# Designing a minibinder against an ASCH domain-containing protein

Target, an ASCH domain-containing protein: MTAMLEELRDCVPLTAESTAARFAAQEWTPGGKPRDGVETSWRKDGVRGWIQTFRSGIVRVSFAVWIRDVDESGYFDDVDAVYEEGELALAGFLPEIDNSSFAGHLSEAELTASERDEFIAARKWVLDGRILTAGVVQQDTDLPVMVVVSLEEPAPALT

Starting binder: SFSRERVPADEELVRRLEELLRTQDPSEFMRRIIEQYLDLARAGKPVPARMIAFLKRYARRFAQ

Computed backbone of the complex, before any changes:
Amino acid sequence: MTAMLEELRDCVPLTAESTAARFAAQEWTPGGKPRDGVETSWRKDGVRGWIQTFRSGIVRVSFAVWIRDVDESGYFDDVDAVYEEGELALAGFLPEIDNSSFAGHLSEAELTASERDEFIAARKWVLDGRILTAGVVQQDTDLPVMVVVSLEEPAPALT
Amino acid sequence: SFSRERVPADEELVRRLEELLRTQDPSEFMRRIIEQYLDLARAGKPVPARMIAFLKRYARRFAQ
Repeated sequence: MTAMLEELRDCVPLTAESTAARFAAQEWTPGGKPRDGVETSWRKDGVRGWIQTFRSGIVRVSFAVWIRDVDESGYFDDVDAVYEEGELALAGFLPEIDNSSFAGHLSEAELTASERDEFIAARKWVLDGRILTAGVVQQDTDLPVMVVVSLEEPAPALT
Repeated sequence: SFSRERVPADEELVRRLEELLRTQDPSEFMRRIIEQYLDLARAGKPVPARMIAFLKRYARRFAQ
């Protein structure tokens, strides 16, 4: 997965089209349901990647590197146990970032209030003027807990 | 990291969840967790901060 992040550093600008081309060139498998002619869902070696486009045209590329279902037969302690497993998985993934070709270009950044609400746990960096995030998320209470690594262009500065 | 932090129950969340139990049909799983929260709140016991965040994410489905 970090090999794909290394490829995306050279992808300027980061667009849905340019990102999809890099996935294809790196032999990721497309999901087969393109949106506006662009494949946004990709898989390789048990990792799911996807491309999100925002109204501003900014693109976020995300990778699910760990996924676990919540045990729905129990109580909140069982949910929290999966969150703790996710935190351990995030911590176990960080050496892959530290051993990457881009590790020397990372500058640690603070989470926004919105990001603190979104993530159960997270780390955030600036990489070549882009935002790299690695975090534990659950998009909804009945969905799996995931460790997701994302790269995105920041919004253009406004005066 | 304060993942194990316990805090007072959020009283607005109590009222919101009681309304959701009356107006929606939560899954058996969600019903158990909602009732666990309400029991702690009614007993005046502190609750895990992550439990409040989890239930607020659930309640967002039914935003008004």

All structures and binding effects here are computed predictions, and none of these binders has been made or tested.

1. How does the starting binder respond to p.Phe29Arg/p.Arg50Gln, in its second and third helices? The variant severely underperforms in silico and has no reliable pose. Originally, binder Phe29 rests against target Val70, Glu72 and Val79, while binder Arg50 forms salt bridges with target Asp80 and Glu87. Charge beside the valines or loss of the bridges could be responsible.

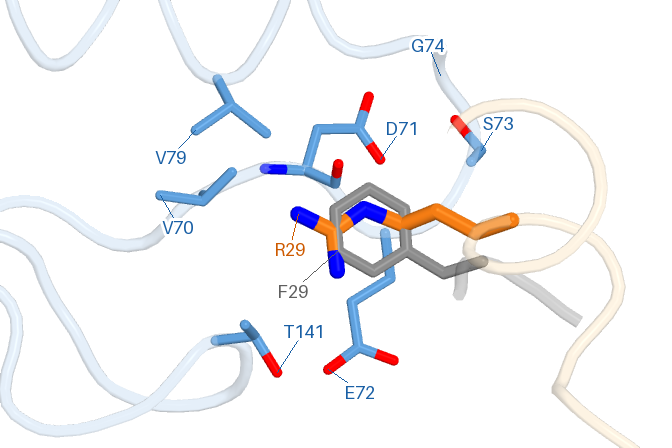
The p.Phe29Arg substitution, with the old side chain gray, the new one orange, and target residues including Val70, Glu72 and Val79 blue. Only one of the repeated predictions is pictured each time, with dashes for its possible hydrogen bonds; a bond that most other predictions lack is treated as absent in the text.

2. What follows from p.Ile33Leu in helix 2? It is predicted to diminish binding. Binder Ile33 lies against target Tyr75 and Phe76. Leucine is similarly hydrophobic but branches farther from the backbone, so shape may matter, though its own contacts are uncertain.

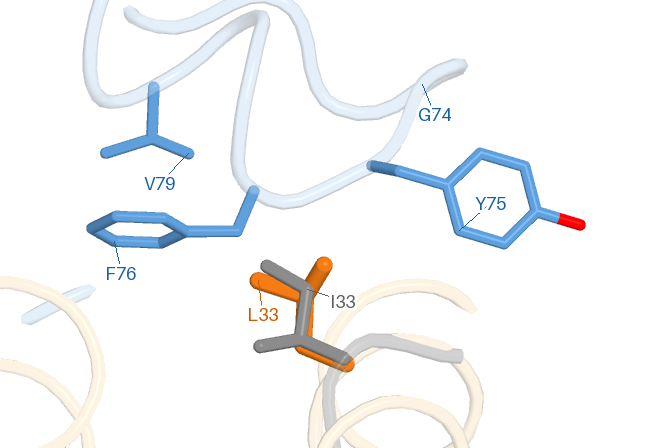
Binder p.Ile33Leu beside target Tyr75 and Phe76.

3. How does p.Gln36Glu/p.Arg50Phe, spanning helices 2 and 3, fare? The modelled interface deteriorates sharply, leaving no dependable placement. In the working design, binder Gln36 and Arg50 hydrogen-bond to the target backbone at Phe76 and Ile120, respectively. Adding an acid while removing a positive charge probably suits this acidic surface poorly.

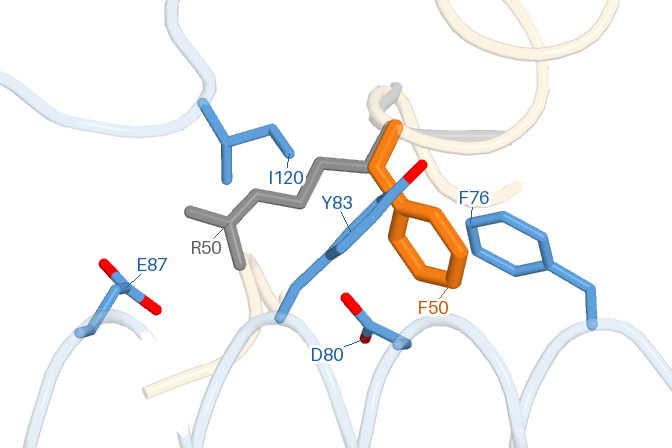
Binder p.Arg50Phe, overlaid on the earlier pose, near target Phe76, Asp80 and Glu87.

4. What happens when two arginines become leucines in p.Arg32Leu/p.Arg50Leu? The pair is predicted to be very harmful, and the pose is unresolved. Binder Arg32, in helix 2, normally hydrogen-bonds to the backbone of target Glu72 and Gly74. Leucine side chains can supply neither these bonds nor the salt bridges of position 50, and either loss may contribute.

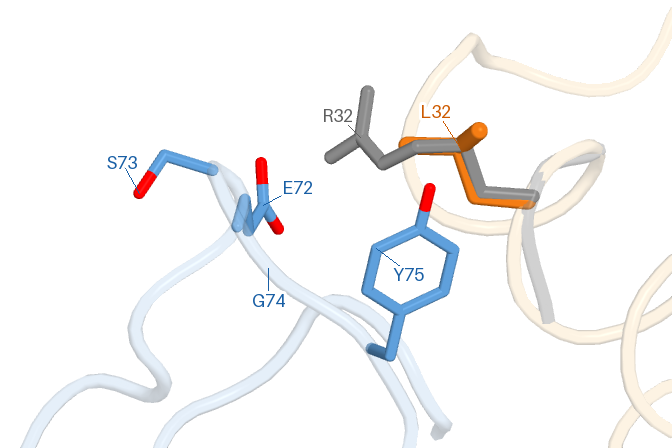
Binder p.Arg32Leu, overlaid on the earlier pose, beside target Glu72 through Tyr75.

5. What does p.Arg50Val do alone? It is predicted to destabilize the complex greatly. No trustworthy pose emerges, but a short, neutral valine cannot bridge to target Asp80 and Glu87. Changing this one binder position is enough for a large setback.

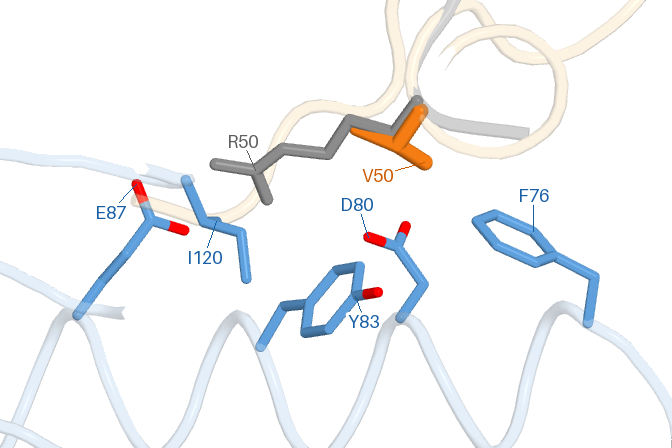
Binder p.Arg50Val, overlaid on the earlier pose, near target Asp80, Tyr83 and Glu87.

6. How does p.Ser3His, in the binder's opening loop, compare? It is predicted to be harmless but brings no gain, so it is not kept. Serine only grazes target Glu87 and histidine finds no consistent partner, suggesting a peripheral position.

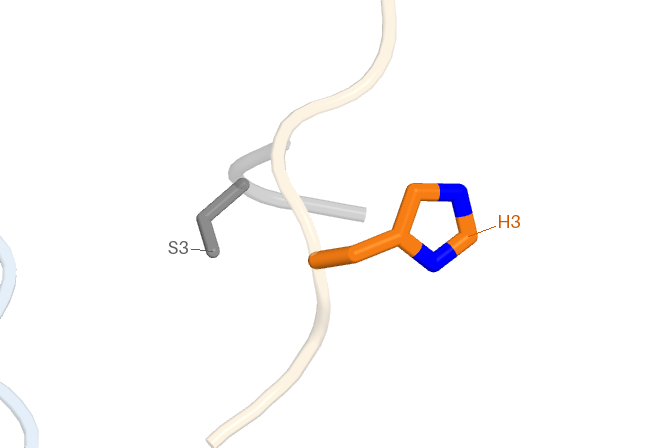
Binder p.Ser3His, with the old binder overlaid on the new pose and no target residue near enough to draw.

7. What comes of p.Met51Ile in helix 3? The variant underperforms badly in silico and cannot be placed reliably. Binder Met51 contacts target Phe76, and its flexible, unbranched chain may fit that ring in a way isoleucine cannot.

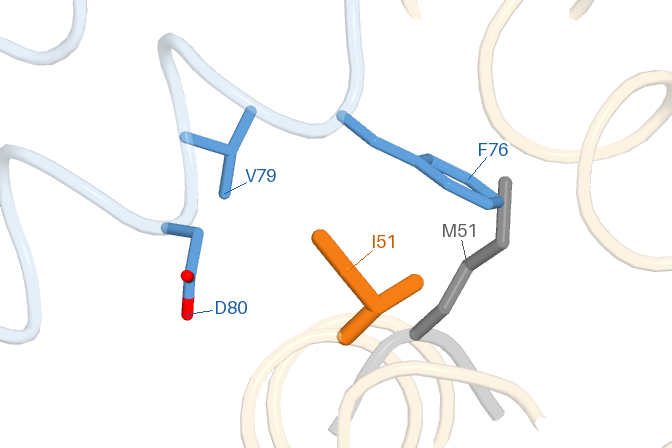
Binder p.Met51Ile with target Phe76, Val79 and Asp80.

8. And p.Met51Arg at the same position? It is predicted to diminish binding steeply, again with an uncertain pose. Arginine is long and flexible, but it presumably brings charge to a spot where target Phe76 favors methionine's nonpolar surface.

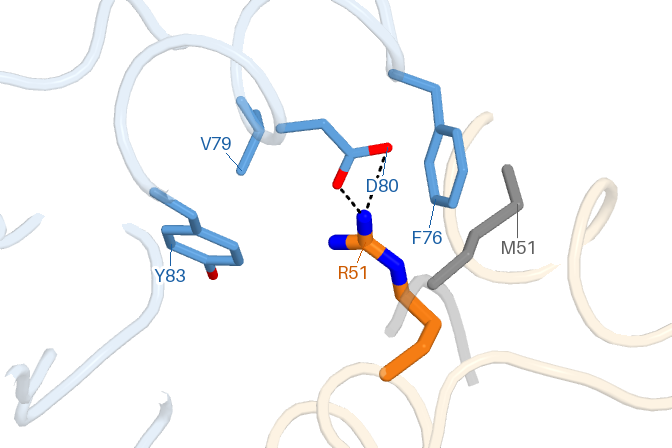
Binder p.Met51Arg with target Phe76, Asp80 and Tyr83.

9. What is the effect of reversing a charge with p.Arg32Glu? The modelled interface deteriorates. Glutamate touches target Gly74 but loses arginine's hydrogen bonds to the loop backbone, probably because it cannot donate to carbonyl oxygens. Binder Gln36 gains a bond to that glycine, while binder Ile33 trades target Tyr75 for Gly74.

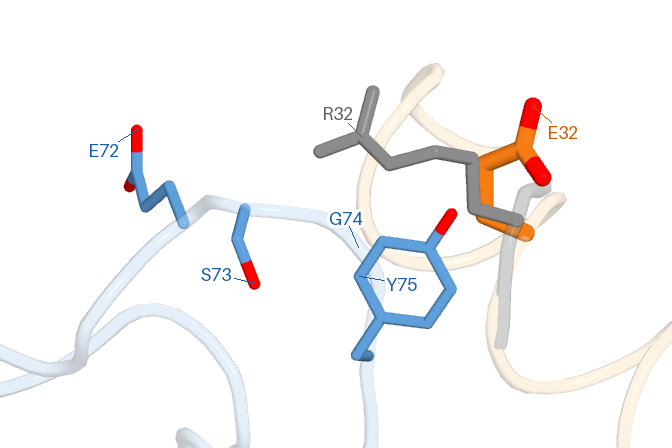
Binder p.Arg32Glu beside target Glu72, Ser73, Gly74 and Tyr75.

10. Where does p.Arg50Ala leave the binder? It underperforms in silico. Alanine touches target Phe76 and Tyr83, but these nonpolar contacts apparently cannot replace the salt bridges to Asp80 and Glu87 and the backbone bond to Ile120.

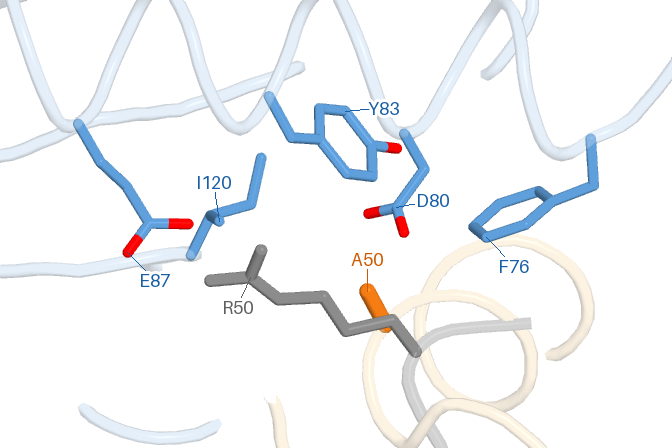
Binder p.Arg50Ala among target Phe76, Asp80, Tyr83 and Glu87.

11. How does p.Arg57Ile, farther along helix 3, fare? It is predicted to boost binding, and this variant becomes the working design. Arginine's hydrogen bond to target Tyr83 gives way to isoleucine packing against target Asp140 and Thr141, suggesting that this loop welcomes a compact nonpolar neighbor. Binder Arg50 also gains contact with target Tyr83 and Glu84, although binder Gln36 loses its hold on target Tyr75 and the Phe76 backbone.

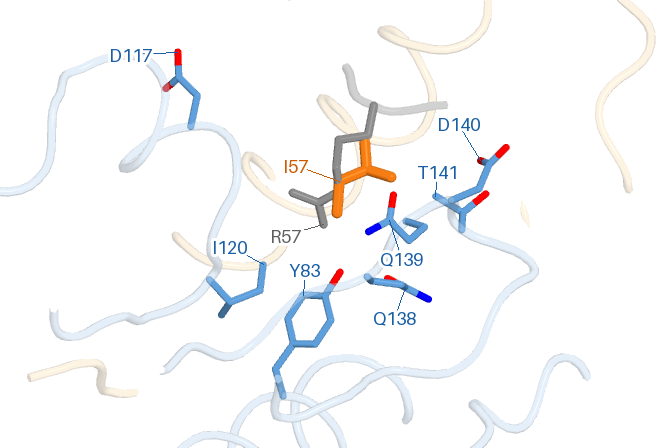
Binder p.Arg57Ile with target Tyr83, Asp140 and Thr141.

12. What results from p.Phe29Val/p.Phe54Tyr, in helices 2 and 3? The modelled interface holds about level, and the working design stays. Binder Val29 retains target Glu72 and Gly74 but no longer reaches Val79, and binder Arg32 loses its backbone bonds. Binder Tyr54 keeps phenylalanine's contacts with target Phe76, Val79, Tyr83 and Thr141.

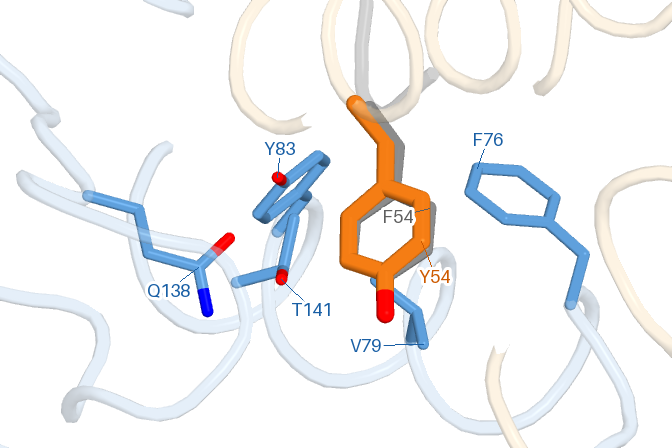
Binder p.Phe54Tyr among target Phe76, Val79, Tyr83 and Thr141.

13. What about p.Phe29Val by itself? It is predicted to be harmful. Valine meets target Ser73 and Tyr75 instead of Glu72, Gly74 and Val79. Binder Arg32 again loses its backbone bonds, and binder Met30 leaves target Thr141. The larger ring probably helps seat helix 2, and the comparison implies that Tyr54 offsets its loss in the previous variant.

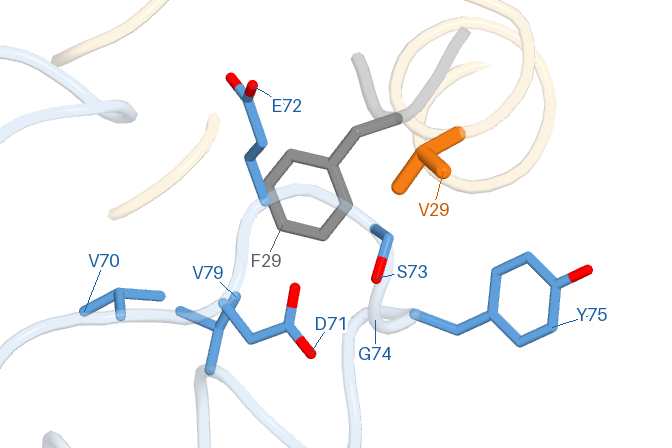
Binder p.Phe29Val near target Glu72, Ser73, Tyr75 and Val79.

14. How does p.Phe29Ser/p.Gln36Tyr, both in helix 2, turn out? It is predicted to destabilize the complex severely, and no convincing pose remains. Binder Gln36 only brushes target Phe76 in the working design, whereas binder Phe29 lies against target Glu72, Gly74 and Val79. Losing that ring is a plausible cause, but tyrosine's bulk may also contribute.

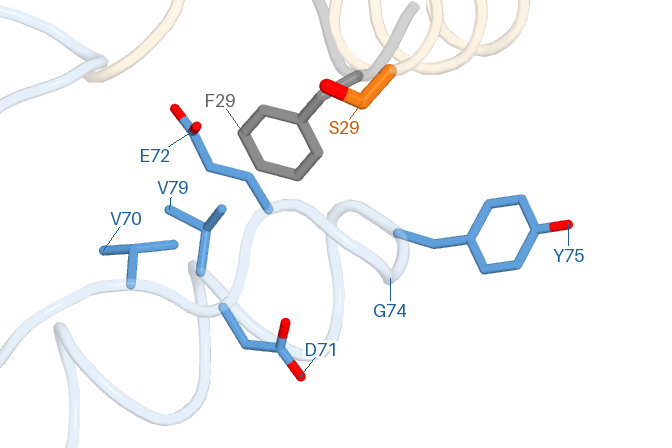
Binder p.Phe29Ser, overlaid on the earlier pose, near target Glu72, Gly74 and Val79.

15. What does p.Arg50Ala/p.Phe54Tyr do within helix 3? The modelled interface deteriorates markedly, and the binder shifts. Its Tyr54 preserves the old ring's contacts, but Ala50 only skims target Phe76, Asp80 and Tyr83. The missing salt bridges are the likeliest explanation, given the earlier alanine result.

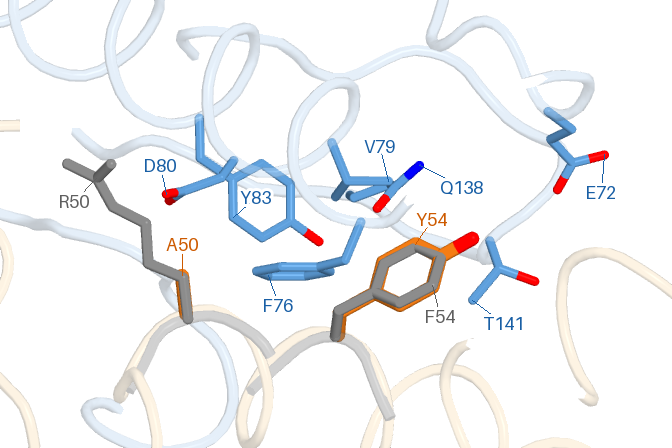
Binder p.Arg50Ala/p.Phe54Tyr with target Phe76, Asp80, Tyr83 and Thr141.

16. How does p.Ile33Thr/p.Pro46Leu, in helix 2 and the following loop, compare? It outperforms the working design in silico, and both substitutions are carried forward. Binder Thr33 keeps target Phe76 but gives up Tyr75, while binder Phe29 gains contact with both rings. Threonine branches near the backbone like isoleucine, which may suit this spot better than leucine's shape. Binder position 46 has no lasting target contact before or after, yet could affect the loop, so neither substitution can take the credit.

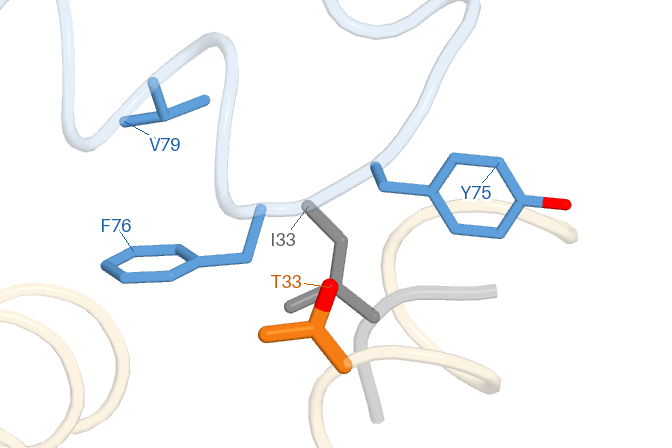
Binder p.Ile33Thr beside target Tyr75, Phe76 and Val79.

17. What does p.Phe54Tyr do as the sole change to this working design? It is predicted to be helpful and is retained. The ring still nestles against target Phe76, Val79, Tyr83 and Thr141, and its new hydroxyl hydrogen-bonds to target Glu72. That bond plausibly contributes, although its absence from the earlier Tyr54 variants suggests that it depends on the surrounding residues.

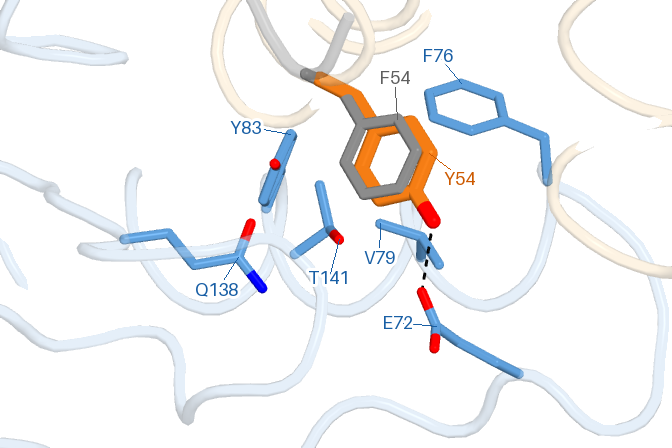
Binder p.Phe54Tyr with target Glu72, Phe76, Val79 and Tyr83.

18. What happens with p.Arg50Lys, which keeps the positive charge? It is predicted to diminish binding, so arginine stays. Lysine still bridges to target Glu87 and touches Asp80 and Tyr83, but loses the Asp80 salt bridge and the Glu84 contact. Arginine's broad guanidinium group seems better able to engage both acids.

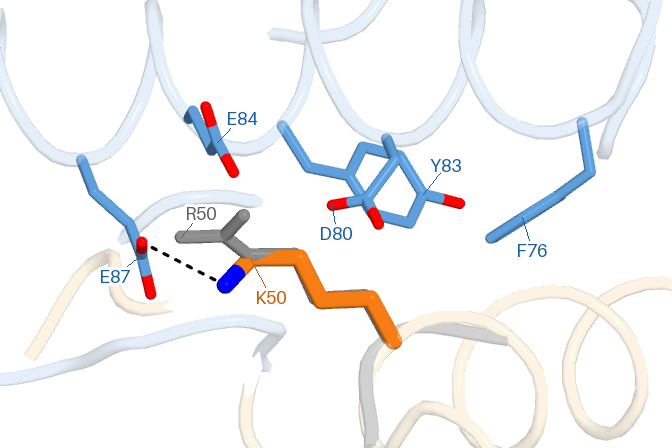
Binder p.Arg50Lys among target Asp80, Tyr83, Glu84 and Glu87.

The best design overall is variant 17, which carries p.Ile33Thr/p.Pro46Leu/p.Phe54Tyr/p.Arg57Ile and far outperforms the starting binder in silico.

Final binder: SFSRERVPADEELVRRLEELLRTQDPSEFMRRTIEQYLDLARAGKLVPARMIAYLKIYARRFAQ

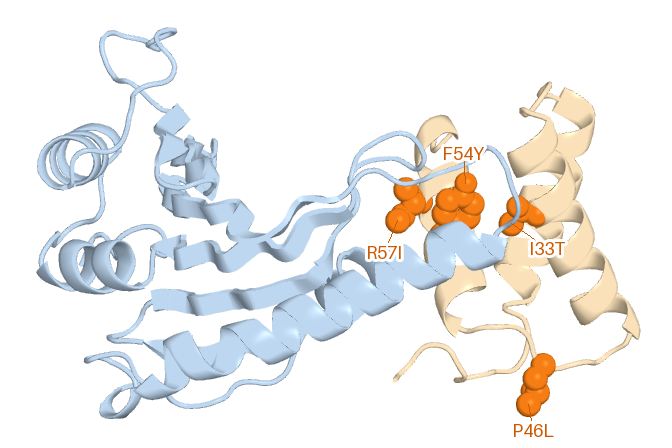
The whole final complex, with the target pale blue, the binder pale orange and the side chains that differ from the start as orange spheres.

The predictions favor a binder that covers the target's nonpolar patch around Phe76 and Val79 while pairing with the acids nearby. On the binder, this means an aromatic ring at 29, a flexible nonpolar methionine at 51, and a tyrosine at 54 whose hydroxyl can reach target Glu72. Position 33 appears to prefer branching near the backbone, though threonine is assessed only alongside Leu46. At 57, isoleucine against target Asp140 and Thr141 is favored over arginine.

Among polar contacts, the models favor binder Arg50 for target Asp80 and Glu87, and binder Arg32 as a donor to the target's Gly74 backbone. Binder Lys56 and Arg61 also bridge to target Asp117 and Asp140, respectively, though no variant probes them. The predictions argue against replacing binder Arg50, even with lysine, shrinking Phe29, making position 32 acidic, placing leucine at 33, or putting a branched or charged side chain at 51.